The target is a phage ABA sandwich domain-containing protein from Brucella, possibly just one domain of it. The site is an exposed strand edge with its neighboring strands and loops, and the binder is a 66-residue minibinder. Every structure and every effect on binding described here is predicted by computation, not measured.

Target sequence: MTLIDRLSKLDGSNRRLDHEMHILFFVPDDKRDTVEWNHFGSYSWSPSPDHVMIDKVPAYTASVDAAIALAERVLPGWVFDNVGQDYEGFPGGYKSFGWTVEMVNGKRVQGQAPTLPMAICIAILRAKEVSHGE

Starting binder: MDDDLKRVEVAIFDDDGDEIERFTIEVPKSIAARKNRKDLLEEVFDALEDEGVEDWDGMSLEVVID

Modelled complex:
Amino acid sequence: MTLIDRLSKLDGSNRRLDHEMHILFFVPDDKRDTVEWNHFGSYSWSPSPDHVMIDKVPAYTASVDAAIALAERVLPGWVFDNVGQDYEGFPGGYKSFGWTVEMVNGKRVQGQAPTLPMAICIAILRAKEVSHGE
Amino acid sequence: MDDDLKRVEVAIFDDDGDEIERFTIEVPKSIAARKNRKDLLEEVFDALEDEGVEDWDGMSLEVVID
Repeated sequence: MTLIDRLSKLDGSNRRLDHEMHILFFVPDDKRDTVEWNHFGSYSWSPSPDHVMIDKVPAYTASVDAAIALAERVLPGWVFDNVGQDYEGFPGGYKSFGWTVEMVNGKRVQGQAPTLPMAICIAILRAKEVSHGE
Repeated sequence: MDDDLKRVEVAIFDDDGDEIERFTIEVPKSIAARKNRKDLLEEVFDALEDEGVEDWDGMSLEVVID
């Protein structure tokens, strides 16, 4: 199950998903197996056998400012083309009040969620997918 | 004996990945071993507090164990 799928099933913020998104963008793919979760819901990882990295993960799914900062940090050249609220009929069958965020950089992606920071996070993840897509 | 201490380096990196601060702590060799990583990291966090490190949201620490 993808991060987008998991975010799309939530009605509110989630610290575990904040951390998993941070890992996706900032832990190298070949070091993901070194990630160790602690009892406090955070993690560490190892760039090499004698080094340990500890990341302070922002509240991406709870904070508009944190979500925008993530986009600026990981999506150079992408801009927010549209941000708006919908009352009903999200594409894909969502039928309550929510947010739609569109981002563009030659390609266009959309994020939809009950809250603005979550909609931004989904848009960011979709932008990442199309940037890797060939 | 007092010669069982090991130096551990800690570097702080900003959200651009640039090193902005570095400090060293001394810990017993027994907690610097790989099997005691959790105890080592607790000493590092205590040292951060003692150094007065404030909000480091979006930043990273690199701990050199060996």

At the start, the binder's third strand pairs with the target: Leu61, Val63 and Ile65 form backbone hydrogen bonds with target Ile54, Val52 and Asp50, respectively. Leu41 and Phe45, on the binder's second helix, cover target Ile54, while binder loops reach target Glu36 and Lys56. Each mutant is made from, and compared with, the best design so far.

## Mutant 1: position 63

What happens when binder Val63 changes to Ile? Affinity is expected to stay about the same. This strand residue keeps its backbone bond to target Val52, and the extra methyl group now rests against that valine. Other contacts shift both ways, with binder Phe45 gaining target Phe40 and Leu41 losing target Ile54. The starting design stays.

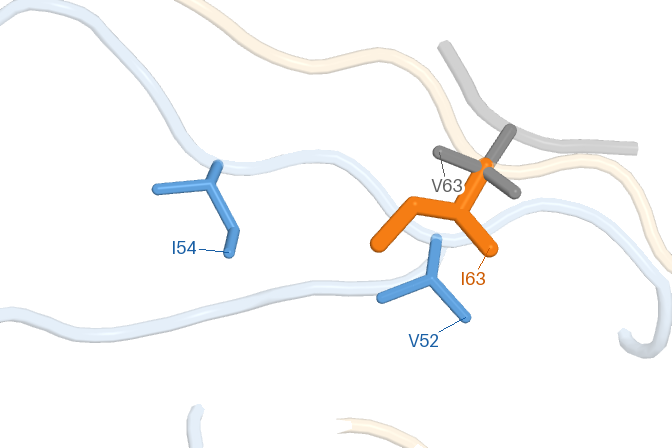
Val63 to Ile beside target Val52 and Ile54, with the old side chain gray, the new one orange and target residues blue. Here and below, any dashes link polar atoms that lie close in one sampled model; a bond that most other predictions lack is treated as absent in the text.

## Mutant 2: position 61

How does the binder respond to Leu61 to Phe? The mutation is expected to reduce affinity sharply, and it is dropped. Leucine bonds to the backbone of target Ile54 and nestles against its side chain. The mutant cannot be placed reliably on the target, so its contacts are unknown, but a rigid ring may be too bulky here.

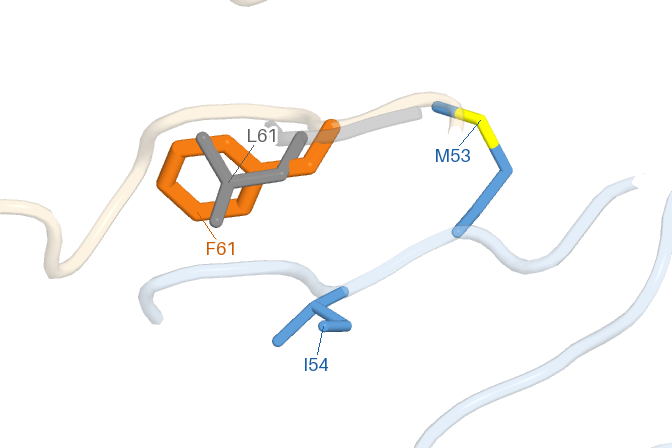
Leu61 to Phe, overlaid on the earlier design's pose, near target Met53 and Ile54.

## Mutant 3: positions 58, 63 and 64

What do Gly58 to Asp, Val63 to Ile and Val64 to Ile do together? They are expected to enhance affinity, and all three are carried forward. Ile63 adds side-chain contact with target Val52, and Ile64 lies against target His51 as valine did. In the loop, Asp58 gives up glycine's backbone bonds to target Lys56 and Arg73 and only grazes Lys56, though their charges are complementary. Since Ile63 alone was neutral, the gain probably needs at least one of the other mutations.

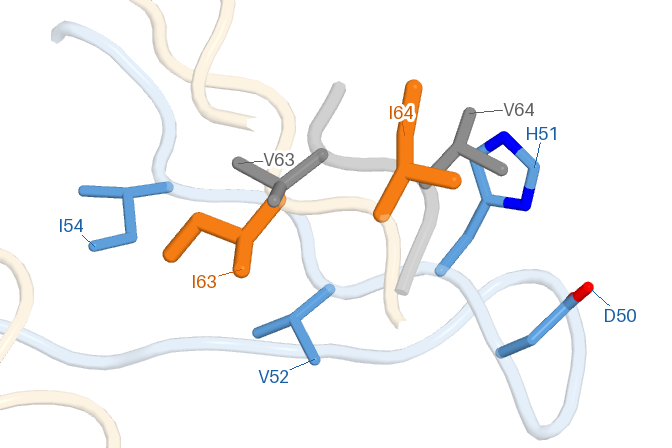
Val63 to Ile and Val64 to Ile, with target Asp50, His51, Val52 and Ile54.

## Mutant 4: positions 37 and 45

What follows from Arg37 to Val with Phe45 to Gln? This pair is expected to reduce affinity greatly and is discarded. Arginine lies against target Glu36 and Val52 and hydrogen-bonds to Ser46, whereas the short valine hardly reaches the surface. On the helix, phenylalanine covers target Asn38, Phe40 and Ile54, but polar glutamine keeps only Phe40. Either loss could be responsible.

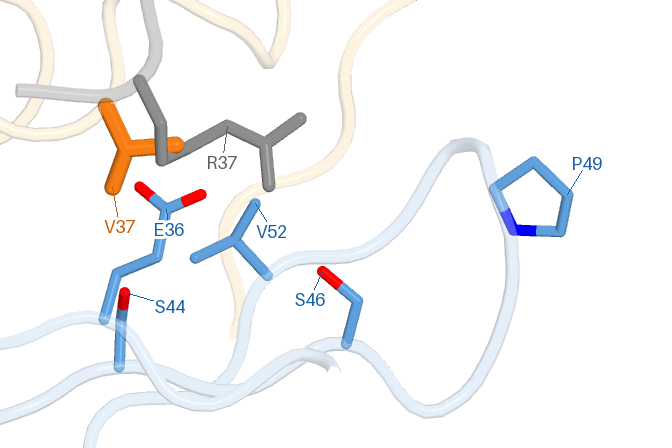
Arg37 to Val among target Glu36, Ser44, Ser46 and Val52.

## Mutant 5: position 37

And what about Arg37 to His? Histidine is expected to enhance affinity, giving a new best design so far. It keeps the contact with target Val52, loses the hydrogen bond to Ser46 and gains a backbone hydrogen bond to Glu36. A compact polar ring may settle here more readily than a long, flexible chain, and a full positive charge seems unnecessary.

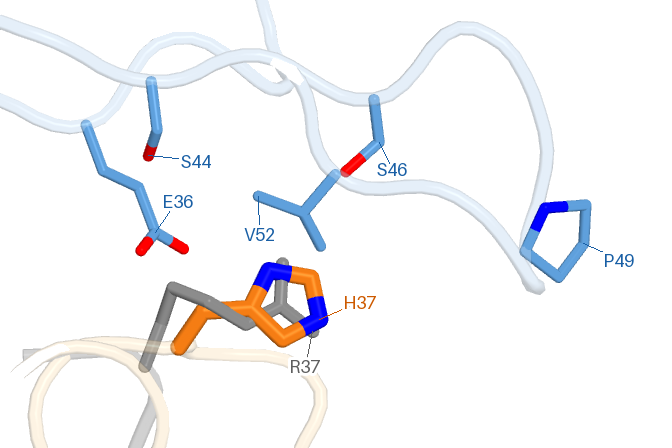
Arg37 to His among target Glu36, Ser44, Ser46 and Val52.

## Mutant 6: position 38

Does Lys38 to Arg make a difference? No real change in affinity is expected, and lysine stays. Both side chains are positive, and from this helix position each only brushes target Glu36.

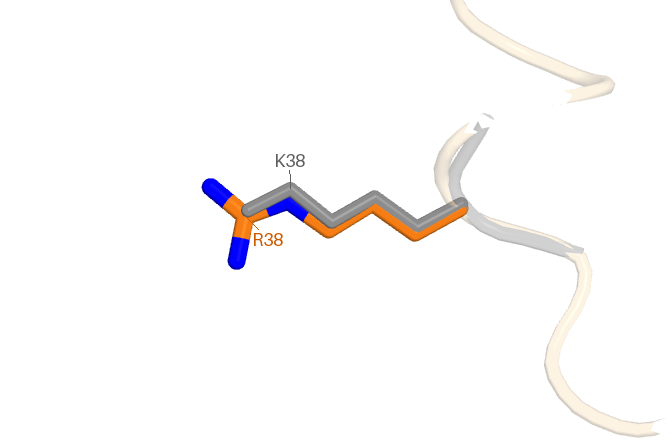
Lys38 to Arg, with no target residue near enough to be drawn.

## Mutant 7: positions 36 and 58

How does Asn36 to Ser fare alongside Asp58 to Trp? Expected affinity is about level, so the pair is not kept. Serine forms a hydrogen bond with target Glu36, which asparagine only skimmed, and neighboring His37 gains contacts with target Glu36 and Ser44. Tryptophan, for all its size, makes only glancing contact with target Lys56 and Ala59.

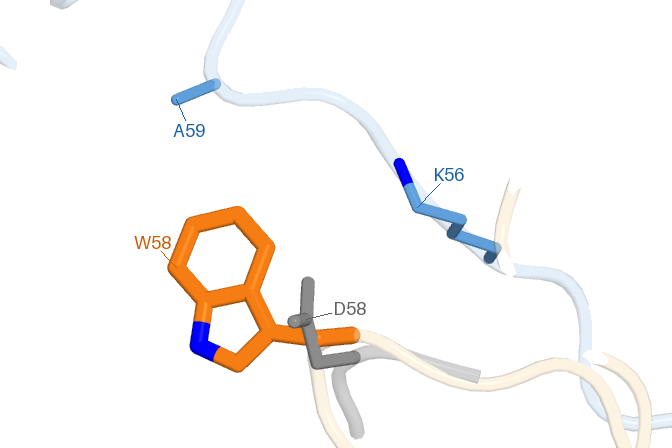
Asp58 to Trp near target Lys56 and Ala59.

## Mutant 8: position 36

What does Asn36 to Ser do alone? It is expected to enhance affinity and joins the best design so far. The small hydroxyl again bonds to target Glu36, a natural partner for a hydrogen-bond donor, and binder His37 gains a bond to target Ser46. The comparison suggests that Trp58 cancelled this benefit in the previous mutant, perhaps by removing a negative charge near target Lys56.

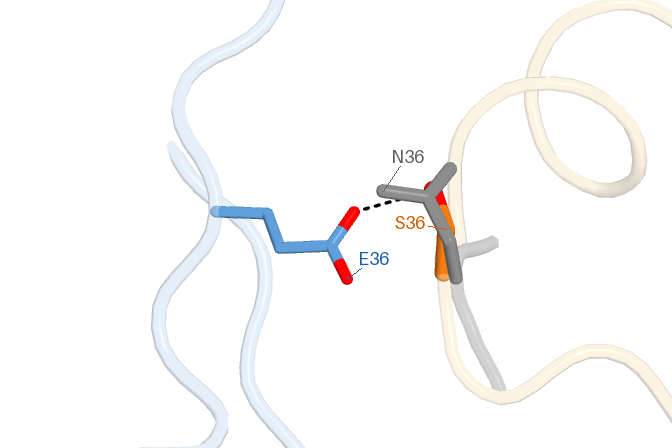
Asn36 to Ser beside target Glu36.

## Mutant 9: positions 15, 58 and 63

What comes of combining Asp15 to Tyr, Asp58 to Asn and Ile63 to Leu? Affinity is expected to fall steeply, and none is retained. Tyr15 still touches target Lys56 but cannot form aspartate's salt bridge, and Asn58 removes another negative charge near that lysine. Leu63 keeps isoleucine's contacts with target Val52. Lost charge pairing is a plausible cause, although the mutations are not tested separately.

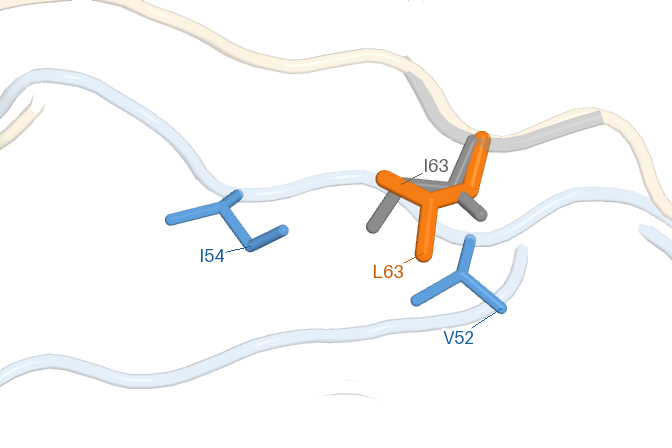
Ile63 to Leu with target Val52 and Ile54.

## Mutant 10: position 61

What is the effect of Leu61 to Ile? Affinity is expected to hold steady, and leucine remains. Isoleucine preserves both the backbone bond and the side-chain contact with target Ile54. Given the phenylalanine result, this position appears to care more about size than about where the chain branches.

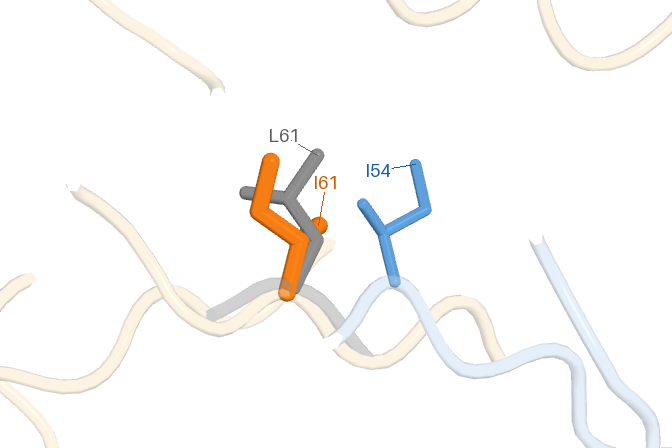
Leu61 to Ile against target Ile54.

## Mutant 11: positions 1 and 41

How do Met1 to Ser and Leu41 to Ile work out? Together they are expected to enhance affinity, and both are adopted. Position 1 has no lasting contact with the target in either form. Leu41 only grazes target Ser44, Val52 and Ile54, while Ile41 sits firmly against Ile54. That nonpolar fit is the likelier explanation, though it is not isolated and a few contacts elsewhere fade.

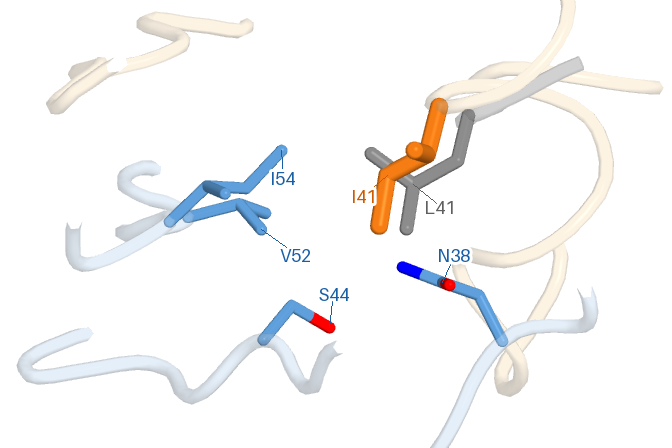
Leu41 to Ile among target Asn38, Ser44, Val52 and Ile54.

## Mutant 12: position 41

What if Ile41 changes to Phe? A large reduction in affinity is expected, so isoleucine stays. The ring touches target Ile54 and also reaches Asn38, but binder Phe45, one helical turn away, loses its own contact with Ile54. The added bulk seems to crowd its neighbor off this hydrophobic spot.

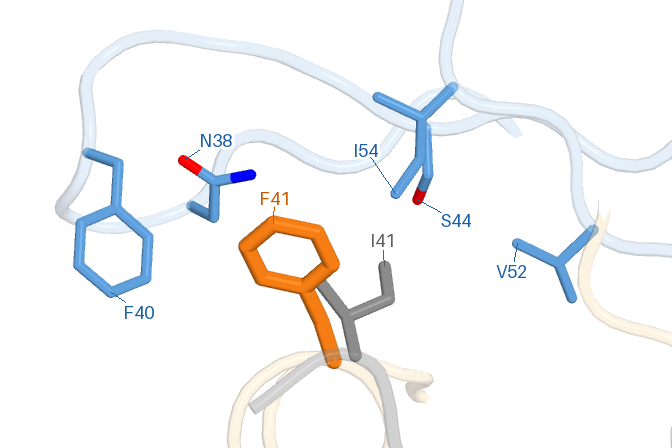
Ile41 to Phe among target Asn38, Phe40, Val52 and Ile54.

## Mutant 13: position 45

Does Phe45 to Trp alter the picture? It is expected to leave affinity much as it is, and is not adopted. Tryptophan stays against target Phe40 and trades Ile54 for Asn38, while binder Trp56 loses touch with Phe40. This position seems to accommodate either aromatic ring, even without the Ile54 contact.

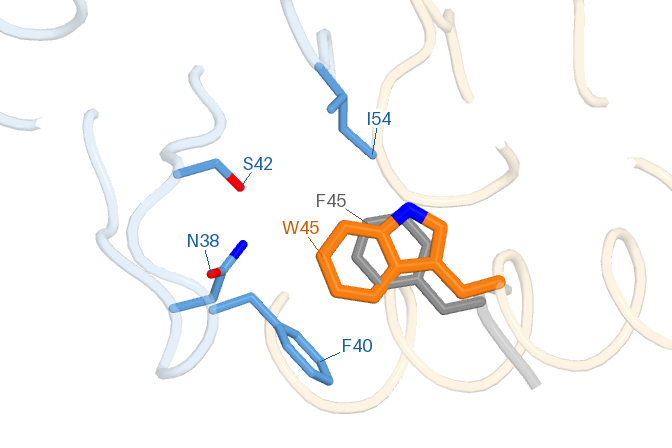
Phe45 to Trp near target Asn38, Phe40 and Ile54.

## Mutant 14: position 62

What does Glu62 to Met bring? Little change in affinity is expected, and glutamate is retained. Glutamate hydrogen-bonds to target His51 and lies along Met53. Methionine loses the bond but rests against both residues, so nonpolar contact may make up the difference.

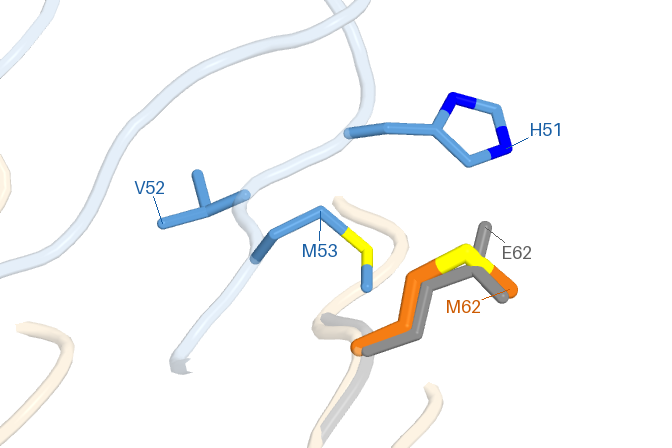
Glu62 to Met with target His51, Val52 and Met53.

## Mutant 15: position 59

How does Met59 to Lys fare? Expected affinity is essentially unchanged, and methionine stays. This loop residue only skims target Ile54, Asp55 and Lys56, and lysine is similarly loose. That may be why a positive charge is tolerated so near the target's lysine.

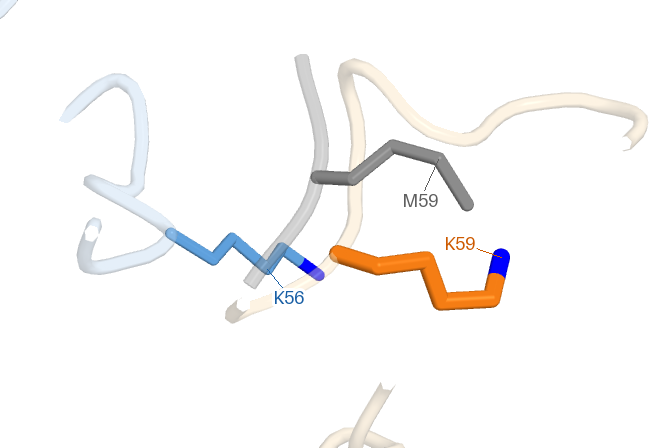
Met59 to Lys near target Lys56.

## Mutant 16: positions 42, 59 and 62

What results from Glu42 to Leu, Met59 to Tyr and Glu62 to Arg? The trio is expected to neither enhance nor reduce affinity appreciably, and is left behind. Leu42 meets target Phe40, where glutamate only brushed His39, and Tyr59 remains peripheral. Arg62 keeps the hydrogen bond to target His51 and the contact with Met53 despite its reversed charge. Length may matter more than charge there, although opposing effects could be hidden.

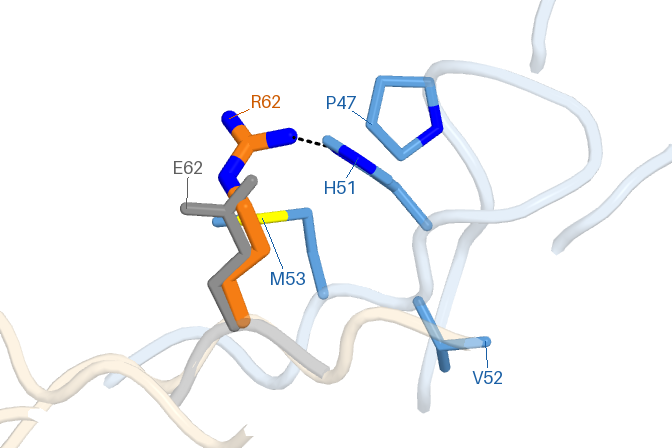
Glu62 to Arg with target Pro47, His51, Val52 and Met53.

## Mutant 17: positions 36 and 64

What about Ser36 to Lys with Ile64 to Leu? These mutations are expected to reduce affinity, so neither is kept. Lysine lies against target Glu36 but, despite its opposite charge, forms no salt bridge and loses serine's hydrogen bond. Leu64 still contacts target His51, though leucine generally favors strands less than isoleucine does. Either could contribute.

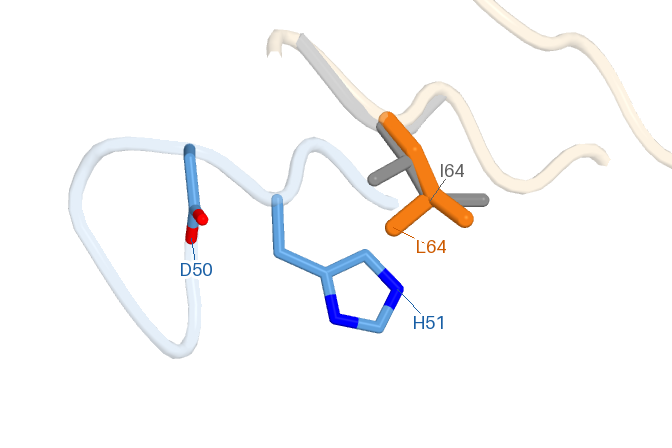
Ile64 to Leu beside target Asp50 and His51.

## Mutant 18: position 59

Does Met59 to Phe shift anything? Affinity is expected to remain similar, and the best design so far stands. Like methionine, the ring has only fleeting contact with target Ile54, Asp55 and Lys56, apparently finding no pocket to fill.

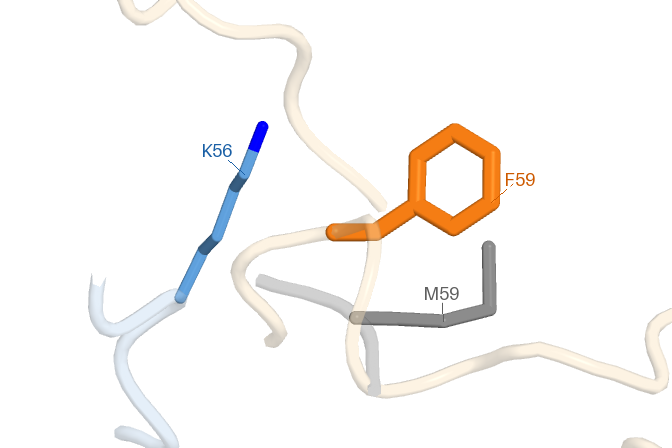
Met59 to Phe near target Lys56.

## Mutant 19: positions 15, 21 and 36

How do Asp15 to Glu, Glu21 to Ala and Ser36 to Pro combine? They are expected to reduce affinity severely and are dropped. Glu15 keeps the negative charge and touches target Lys56, yet the salt bridge disappears. Pro36 meets target Glu36 but has no hydrogen to donate, and it restricts the loop's backbone. Position 21, on the binder's second strand, has no steady contact either way. The lost polar bonds are likely causes, but their shares are unknown.

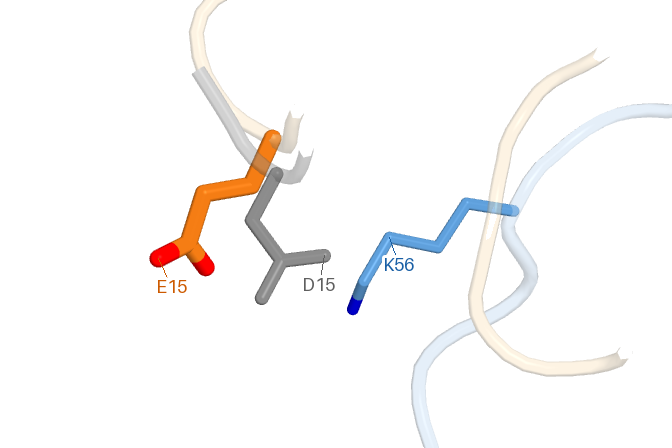
Asp15 to Glu beside target Lys56.

## The resulting design

The best design overall is mutant 11, which carries Met1 to Ser, Asn36 to Ser, Arg37 to His, Leu41 to Ile, Gly58 to Asp, Val63 to Ile and Val64 to Ile. Its predicted affinity is far higher than that of the starting binder, and its interface is modelled with confidence.

Final binder: SDDDLKRVEVAIFDDDGDEIERFTIEVPKSIAARKSHKDLIEEVFDALEDEGVEDWDDMSLEIIID

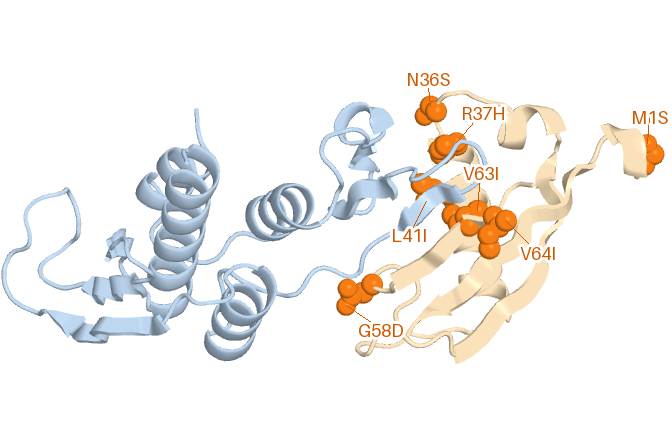
The final complex, with the target pale blue, the binder pale orange and side chains that differ from the start as orange spheres.

## What this target wants

The predictions favor a binder strand paired through positions 61, 63 and 65 with target Ile54, Val52 and Asp50. Around target Ile54 they favor medium-sized aliphatic side chains, Ile at 41 and Leu or Ile at 61, and phenylalanine at either position is strongly disfavored. An aromatic ring suits position 45, beside target Phe40. Isoleucines at 63 and 64 meet target Val52 and His51, though neither is shown to help alone.

At the edges, the predictions favor compact polar residues: Ser36 and His37 beside target Glu36, and Asp15 and Asp58 beside target Lys56. Every mutant that replaces Asp15 or Ser36 is expected to reduce affinity, always in company with other mutations, so these are safest left in place. Positions 38, 59 and 62 tolerate the substitutions tried, with no predicted gain.